A phenylalanine on one of the target's helices, flanked by leucines and lysines, gave this site an oily patch in otherwise highly charged surroundings. The target was a probable inosine/xanthosine triphosphatase from the Parcubacteria group, and the design was a 71-residue minibinder with two helices joined by a loop. All structures and binding effects described here were computed, and none was measured in an experiment.

Target sequence: MNVAVASKNPVKIEAVRKAFAAVWESGVEVVSCSVDATKDQPFDDETPIGAKHRAFEALKASGADLGVGLEGGIDARPEGYFVTGWCAIADTAGKITYGRSFGVPIPAYVVDRMKKEGKELGDIVDELLDKKNTKQAEGFFGFATKNMVTREKGYIDMVVAALAPRVFPEFYKE

Starting binder: MSEEDKEDLEARKRTIDAVIAARDALYEFMDENGLLTNPELQEVYIDLDNEIGLRLSDLFEAIQEAKARAQ

Folding the sequences together gives this model.
């Protein structure tokens, strides 16, 4: 079984490999491909739409059996704003399955600055660190939790979750 | 902010920059040689990536502590 990941990021590629290995001990080959992002900082429904786009583009570009898209985004909830991730897995029959990671809260003062200054999460975090290009929008899971959970952990979880309907089709059949 | 605090924060930033440079050099080698899917190199990349994240959290704490000392 060939699985194409819509990323050249080694953390994402390895997370997909580990997630598939947890289900299929052997016979899974993971390849990577580049897919252009649809949005830099997706919100709410934009995140799974972006994951879906990546999954289908990876499948199309590679001729693999499955295409996998991973997309990080922000959920706006009554309880506050949360960084989360979505996984979409597409097959050649056009079936798509989704999984989602845990969410990590964004501090209220950071959200307030994002709104007031019209800046993205990563820009605000860079300013707080007096550094540039720390990529803490993508690395937020690790940064915000002092590595109690890492972005690799988040990626593995969302891929495993997206595999659930394919692992247990008897339960998920609708 | 004291000169000691300024020197500490800059030393932390230099260390972070060095680890970032190491991770990015590894990435470039992996990409140029078709090794982005090599599991052993992926684990080294992930270790460097995790180290950067932890050090950024530590830098944030050090900045807050320096600000508190300056009040």
């Amino acid at each position: 079984m060939n699985v194409a990941v819509a990323s050249k990021n080694p953390v994402k590629i390895e997370a997909v490999r580990k997630a598939f290995a947890a289900v299929w001990e052997s016979g899974v080959e993971v390849v990577s491909c580049s897919v252009d992002a649809t949005k830099d900082q997706p919100f709410d429904d934009e995140t799974p739409i972006g994951a879906k786009h990546r999954a289908f583009e990876a499948l199309k570009a590679s001729g693999a059996d499955l295409g996998v898209g991973l997309e990080g985004g922000i959920d706006a909830r009554p309880e506050g704003y949360f960084v989360t991730g979505w996984c979409a897995i597409a097959d050649t029959a056009g079936k798509i399955t989704y999984g989602r990671s845990f969410g990590v809260p964004i501090p209220a003062y950071v959200v307030d600055r994002m709104k007031k200054e019209g800046k993205e999460l990563g820009d605000i975090v860079d300013e707080l660190l007096d550094k540039k290009n720390t990529k803490q929008a993508e690395g937020f899971f690790g940064f915000a939790t002092k590595n109690m959970v890492t972005r690799e952990k988040g990626y593995i979880d969302m891929v495993v979750a997206a595999l659930a309907p394919r692992v247990f089709p008897e339960f998920y059949k609708e | 902010m004291s000169e000691e605090d300024k020197e500490d924060l800059e030393a932390r930033k230099r260390t972070i920059d060095a680890v970032i440079a190491a991770r990015d050099a590894l990435y470039e080698f992996m990409d140029e040689n078709g090794l982005l899917t090599n599991p052993e190199l992926q684990e080294v990349y992930i270790d460097l990536d995790n180290e950067i994240g932890l050090r950024l959290s530590d830098l944030f704490e050090a900045i807050q502590e320096a600000k508190a000392r300056a009040q």

Each mutant was made from the parent, meaning the best binder design up to that point.

L56Q, in the binder's second helix, left the modelled interaction about as strong as before. Leu56 had rested against target Leu129, Lys131, Thr134, Gln136 and the phenylalanine, Phe143. Glutamine kept only Leu129 and Phe143, and binder Phe60 also lost touch with Leu129. The contacts did not explain why the thinner packing was tolerated, and the starting design remained the parent.

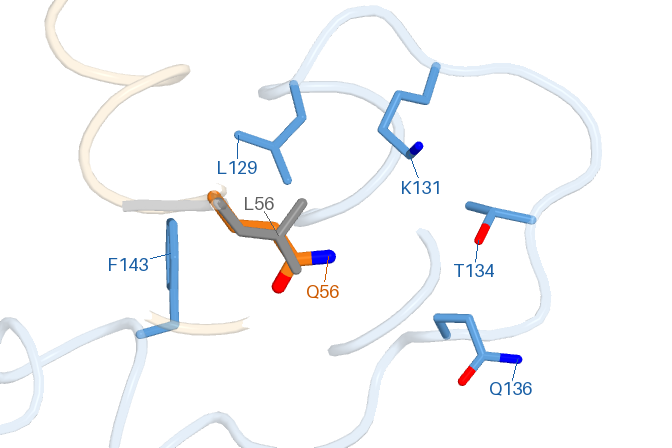
L56Q is shown with target Leu129, Lys131, Thr134, Gln136 and Phe143, with the old side chain in gray, the new one in orange and target residues in blue. In every panel, a dashed line is a polar contact in that particular model; the discussion ignores those that don't recur across predictions.

N50S, in the same helix, made no appreciable difference to predicted binding. Serine preserved the backbone hydrogen bond with target Asn147, plausibly because such a bond depends little on the side chain. New contacts of binder Tyr27 with target Lys8 and binder Leu54 with Asn147 brought no evident benefit, and Asn50 was retained.

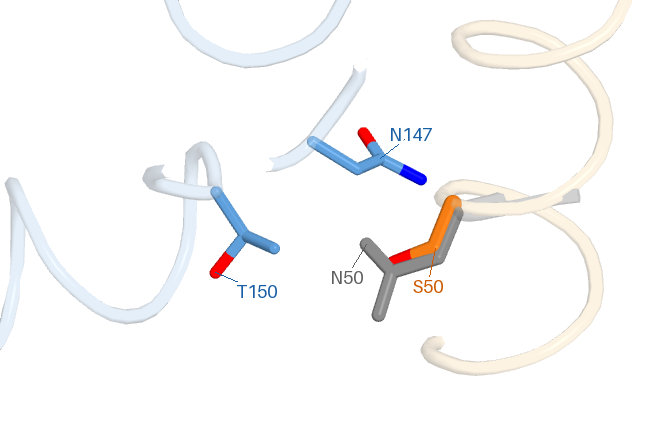
N50S is shown beside target Asn147 and Thr150.

With G53A, the modelled interaction got stronger. Gly53, midway along the second helix, had only grazed target Phe143, whereas alanine settled against target Gly142; binder Ser57 meanwhile lost its packing against target Lys146. A glycine on the target leaves backbone exposed, and a methyl group probably filled the space above it. Alanine also favors a helix more than glycine does, which may have contributed. This mutant became the parent.

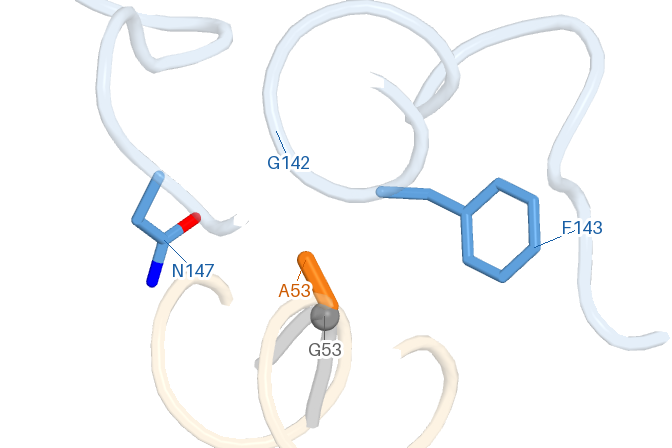
G53A is shown with target Gly142, Phe143 and Asn147.

The I20E mutant, altered in the first helix, was expected to be a weaker binder and was dropped. Ile20 had made no lasting contact with the target, while glutamate formed a salt bridge with target Lys131. That lysine already had a partner in binder Asp17. Another acid one turn away may have added too little to offset repulsion between the carboxylates or the loss of a hydrophobic side chain.

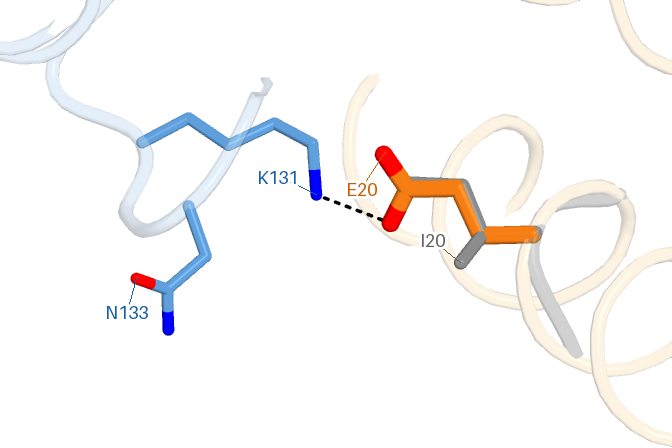
I20E is shown near target Lys131 and Asn133.

E7Q, early in the first helix, had essentially no effect on the modelled interaction and was not kept. Neither glutamate nor glutamine held a contact with the target, so the charge removed was probably too remote to matter.

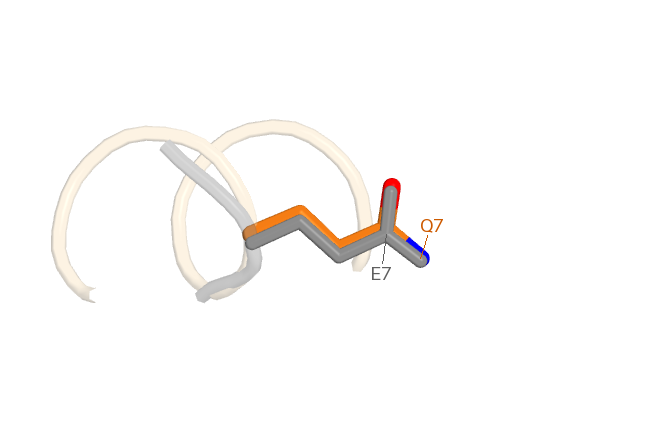
E7Q is shown with no target residue close enough to draw.

Predicted binding also held level with D58E. Although its neighbors in the second helix met the target, position 58 made no steady contact with either acid in place. Lengthening the side chain by a methylene preserved the charge and found no partner, and Asp58 stayed.

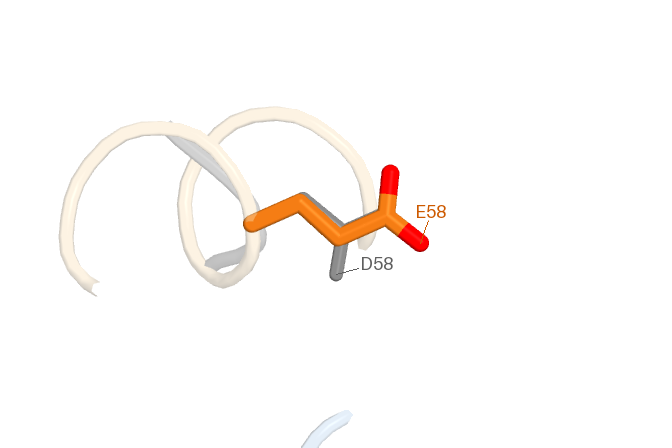
D58E is shown with no target residue in drawing range.

Y27G removed an aromatic ring from the first helix, and the mutant was expected to bind about as well as the parent. Tyr27 had lain against target Pro10, a contact that glycine could not maintain. Binder Asp31 gained packing against target Lys8, and binder Leu36 against target Ile13, which may have compensated. The ring appeared dispensable, but the mutation was not carried forward.

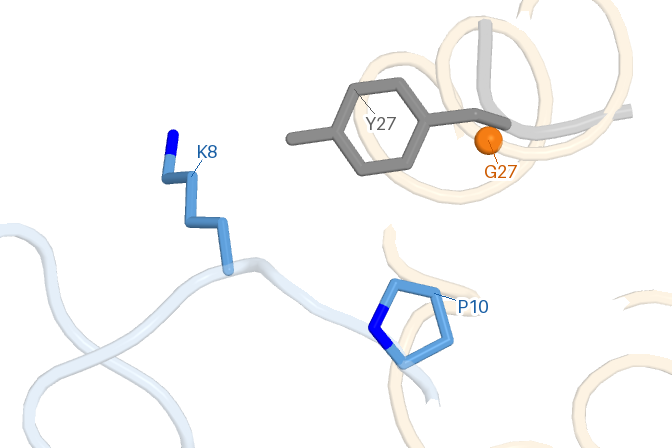
Y27G is shown with target Lys8 and Pro10.

The modelled interaction got weaker with L59E, in the second helix. Leu59 had packed against target Leu129, while glutamate merely brushed that leucine and target Lys131, forming no salt bridge. Elsewhere, binder Lys13 lost its packing against target Asp130, and binder Ser57 regained target Lys146. The likely cost was replacing a leucine-to-leucine contact with an unpaired charge beside the oily patch. The parent kept Leu59.

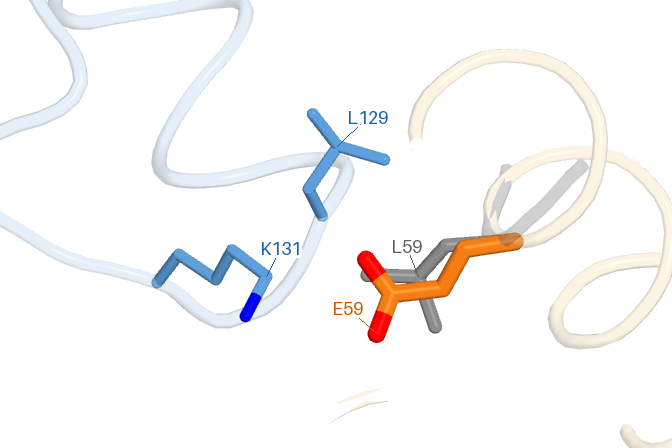
L59E is shown beside target Leu129 and Lys131.

Y45K, earlier in that helix, was expected to give a far weaker binder and was discarded. Tyr45 had covered target Pro10 and Val11, nonpolar side chains well suited to a flat ring. The mutant could not be placed reliably on the target, so its contacts were unknown. Loss of that cover was a plausible cause, perhaps compounded by bringing a positive charge near target Arg151.

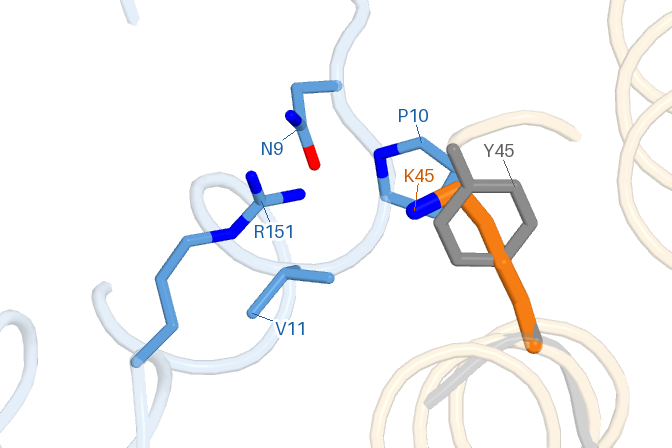
Y45K is laid onto the parent's pose, with target Asn9, Pro10, Val11 and Arg151.

N50Q neither strengthened nor weakened the modelled interaction noticeably. Glutamine reproduced both the backbone hydrogen bond with target Asn147 and the packing against target Thr150 that asparagine made in this parent. Together with the serine result, this suggested that the position accepted neutral polar side chains of several lengths. The parent was unchanged.

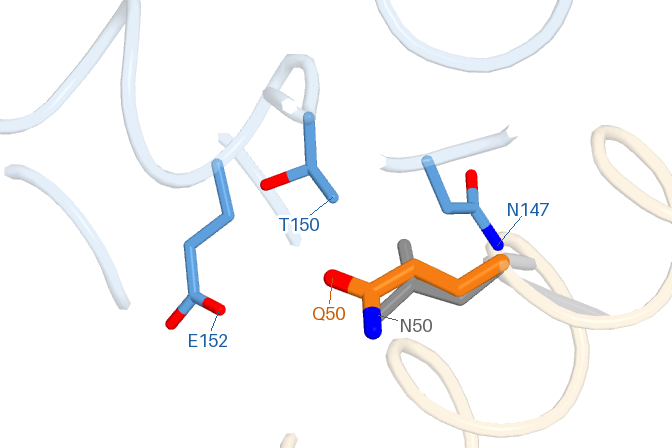
N50Q is shown with target Asn147, Thr150 and Glu152.

The Q42A mutant, changed near the start of the second helix, was expected to be a stronger binder. Alanine lay against target Glu14 just as glutamine had, and the differences appeared in the adjoining binder loop. There Thr37 gained packing against target Ile13 and Val31, and recovered a backbone hydrogen bond with target Arg17 that had been present in the starting design. The shorter side chain may have let the loop sit closer. Q42A/G53A became the parent.

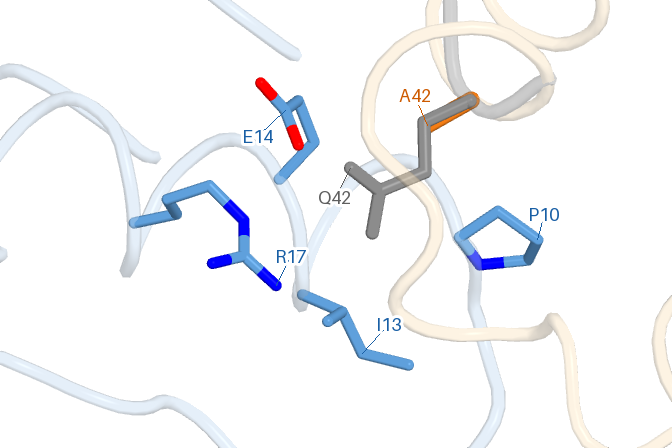
Q42A is shown among target Pro10, Ile13, Glu14 and Arg17.

On this new parent, N50Q again left predicted binding much the same. The contacts with target Asn147 and Thr150 persisted, while binder Arg23 came close to the like charge of target Arg151 without an apparent penalty. The position's tolerance thus held in both backgrounds, and asparagine remained.

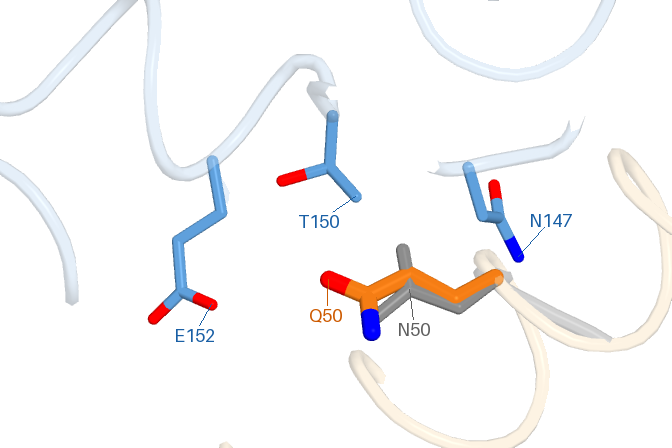
N50Q is shown near target Asn147, Thr150 and Glu152.

S57M, in the second helix, made the modelled interaction weaker. Ser57 had formed a hydrogen bond to the backbone of target Phe143, and methionine traded it for packing against Phe143 and target Lys146. Binder Glu61 lost its packing against that lysine, and binder Thr37 its bond with target Arg17. Binder Tyr27 gained a hydrogen bond to the backbone of target Lys8, while binder Arg23 approached the like charge of target Lys135. Such scattered changes suggested that the larger side chain had shifted the whole binder, and the mutation was rejected.

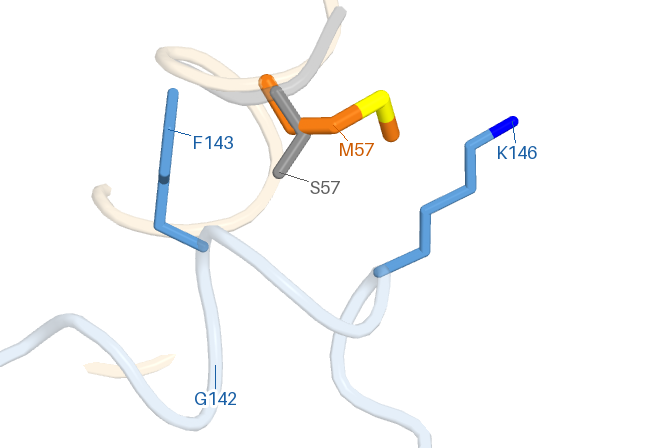
S57M is shown with target Gly142, Phe143 and Lys146.

With E43Q, also in the second helix, the expected strength of binding scarcely moved. Glu43 had formed a salt bridge with target Lys18 while sitting near the acidic target residues Glu14 and Glu152. Glutamine removed that repulsion but reduced the salt bridge to a hydrogen bond, and the two effects may have cancelled. Glu43 was retained.

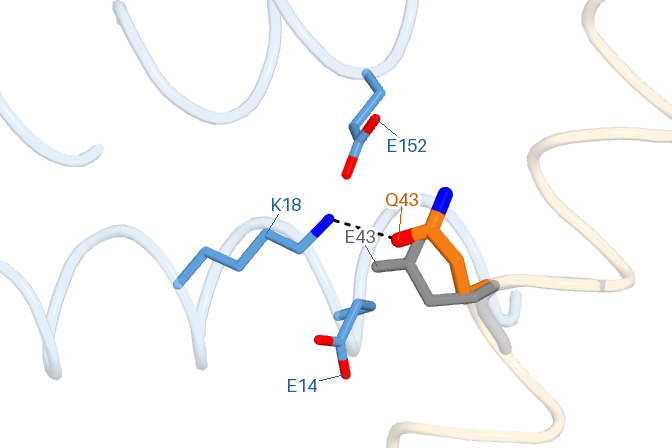
E43Q is shown with target Glu14, Lys18 and Glu152.

The loop mutant L36E was predicted to be on a par with the parent and was not adopted. Leu36 had leaned on target Lys8. Glutamate kept that contact and added a salt bridge to the lysine, packing against target Ile13 and a hydrogen bond to target Ser32. Binder Asp31, however, lost its own salt bridge with Lys8, so the lysine had exchanged one acid for another, probably limiting any gain.

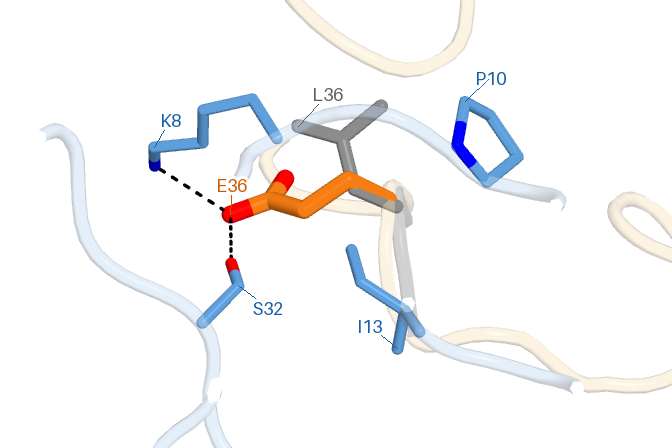
L36E is shown beside target Lys8, Pro10, Ile13 and Ser32.

S57Q gave what was expected to be a weaker binder, so Ser57 stayed. Glutamine packed against target Phe143 and Lys146 and bonded to the backbone of target Gly142 in place of Phe143. Along the same binder helix, Asn50, Leu54 and Phe60 lost their packing against target Thr150, Lys146 and Leu128, respectively. Since both a polar and a nonpolar replacement weakened predicted binding, extra length and the loss of serine's particular hydrogen bond were the likely shared causes.

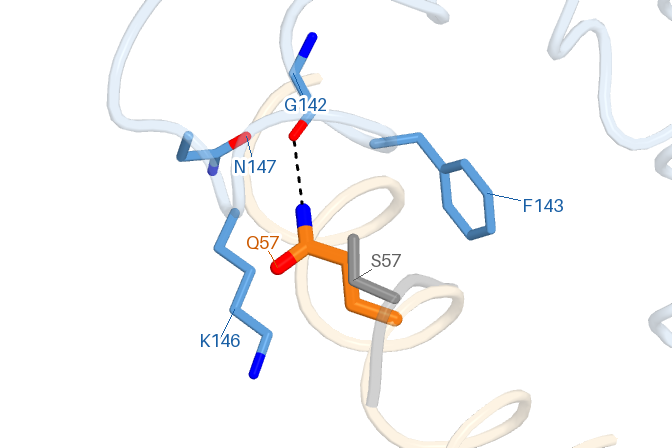
S57Q is shown with target Gly142, Phe143, Lys146 and Asn147.

The best design overall was Q42A/G53A, which had a confidently modelled interface and was expected to be a far stronger binder than the starting design.

Final binder: MSEEDKEDLEARKRTIDAVIAARDALYEFMDENGLLTNPELAEVYIDLDNEIALRLSDLFEAIQEAKARAQ

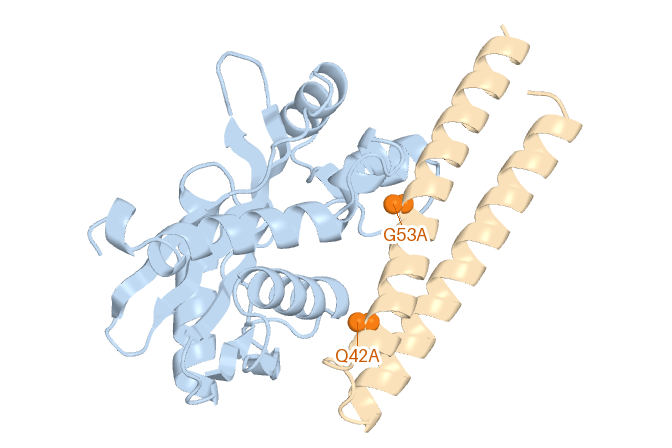
The whole final complex is shown with the target in pale blue, the binder in pale orange and the Q42A/G53A side chains as orange spheres.

The predictions favored a binder whose second helix lay close against the target, with small side chains at key points: alanine at 42 against target Glu14, alanine at 53 over target Gly142, and serine at 57 bonded to the backbone of target Phe143. They also favored keeping nonpolar cover at both ends of the site, with binder Tyr45 on target Pro10 and Val11 and binder Leu59 on target Leu129, though only charged replacements were tried there. Binder Ile46, Phe60 and Ile63 added packing, and binder Lys13, Asp17, Asp31, Asp49 and Glu61 supplied salt bridges, but none of these was mutated. Positions 7, 27, 36, 43, 50, 56 and 58 tolerated the mutations tried. The predictions disfavored long side chains at 57, lysine at 45, and glutamate at 20 or 59, and they gave no reward for offering another acid to a target lysine that already had a partner.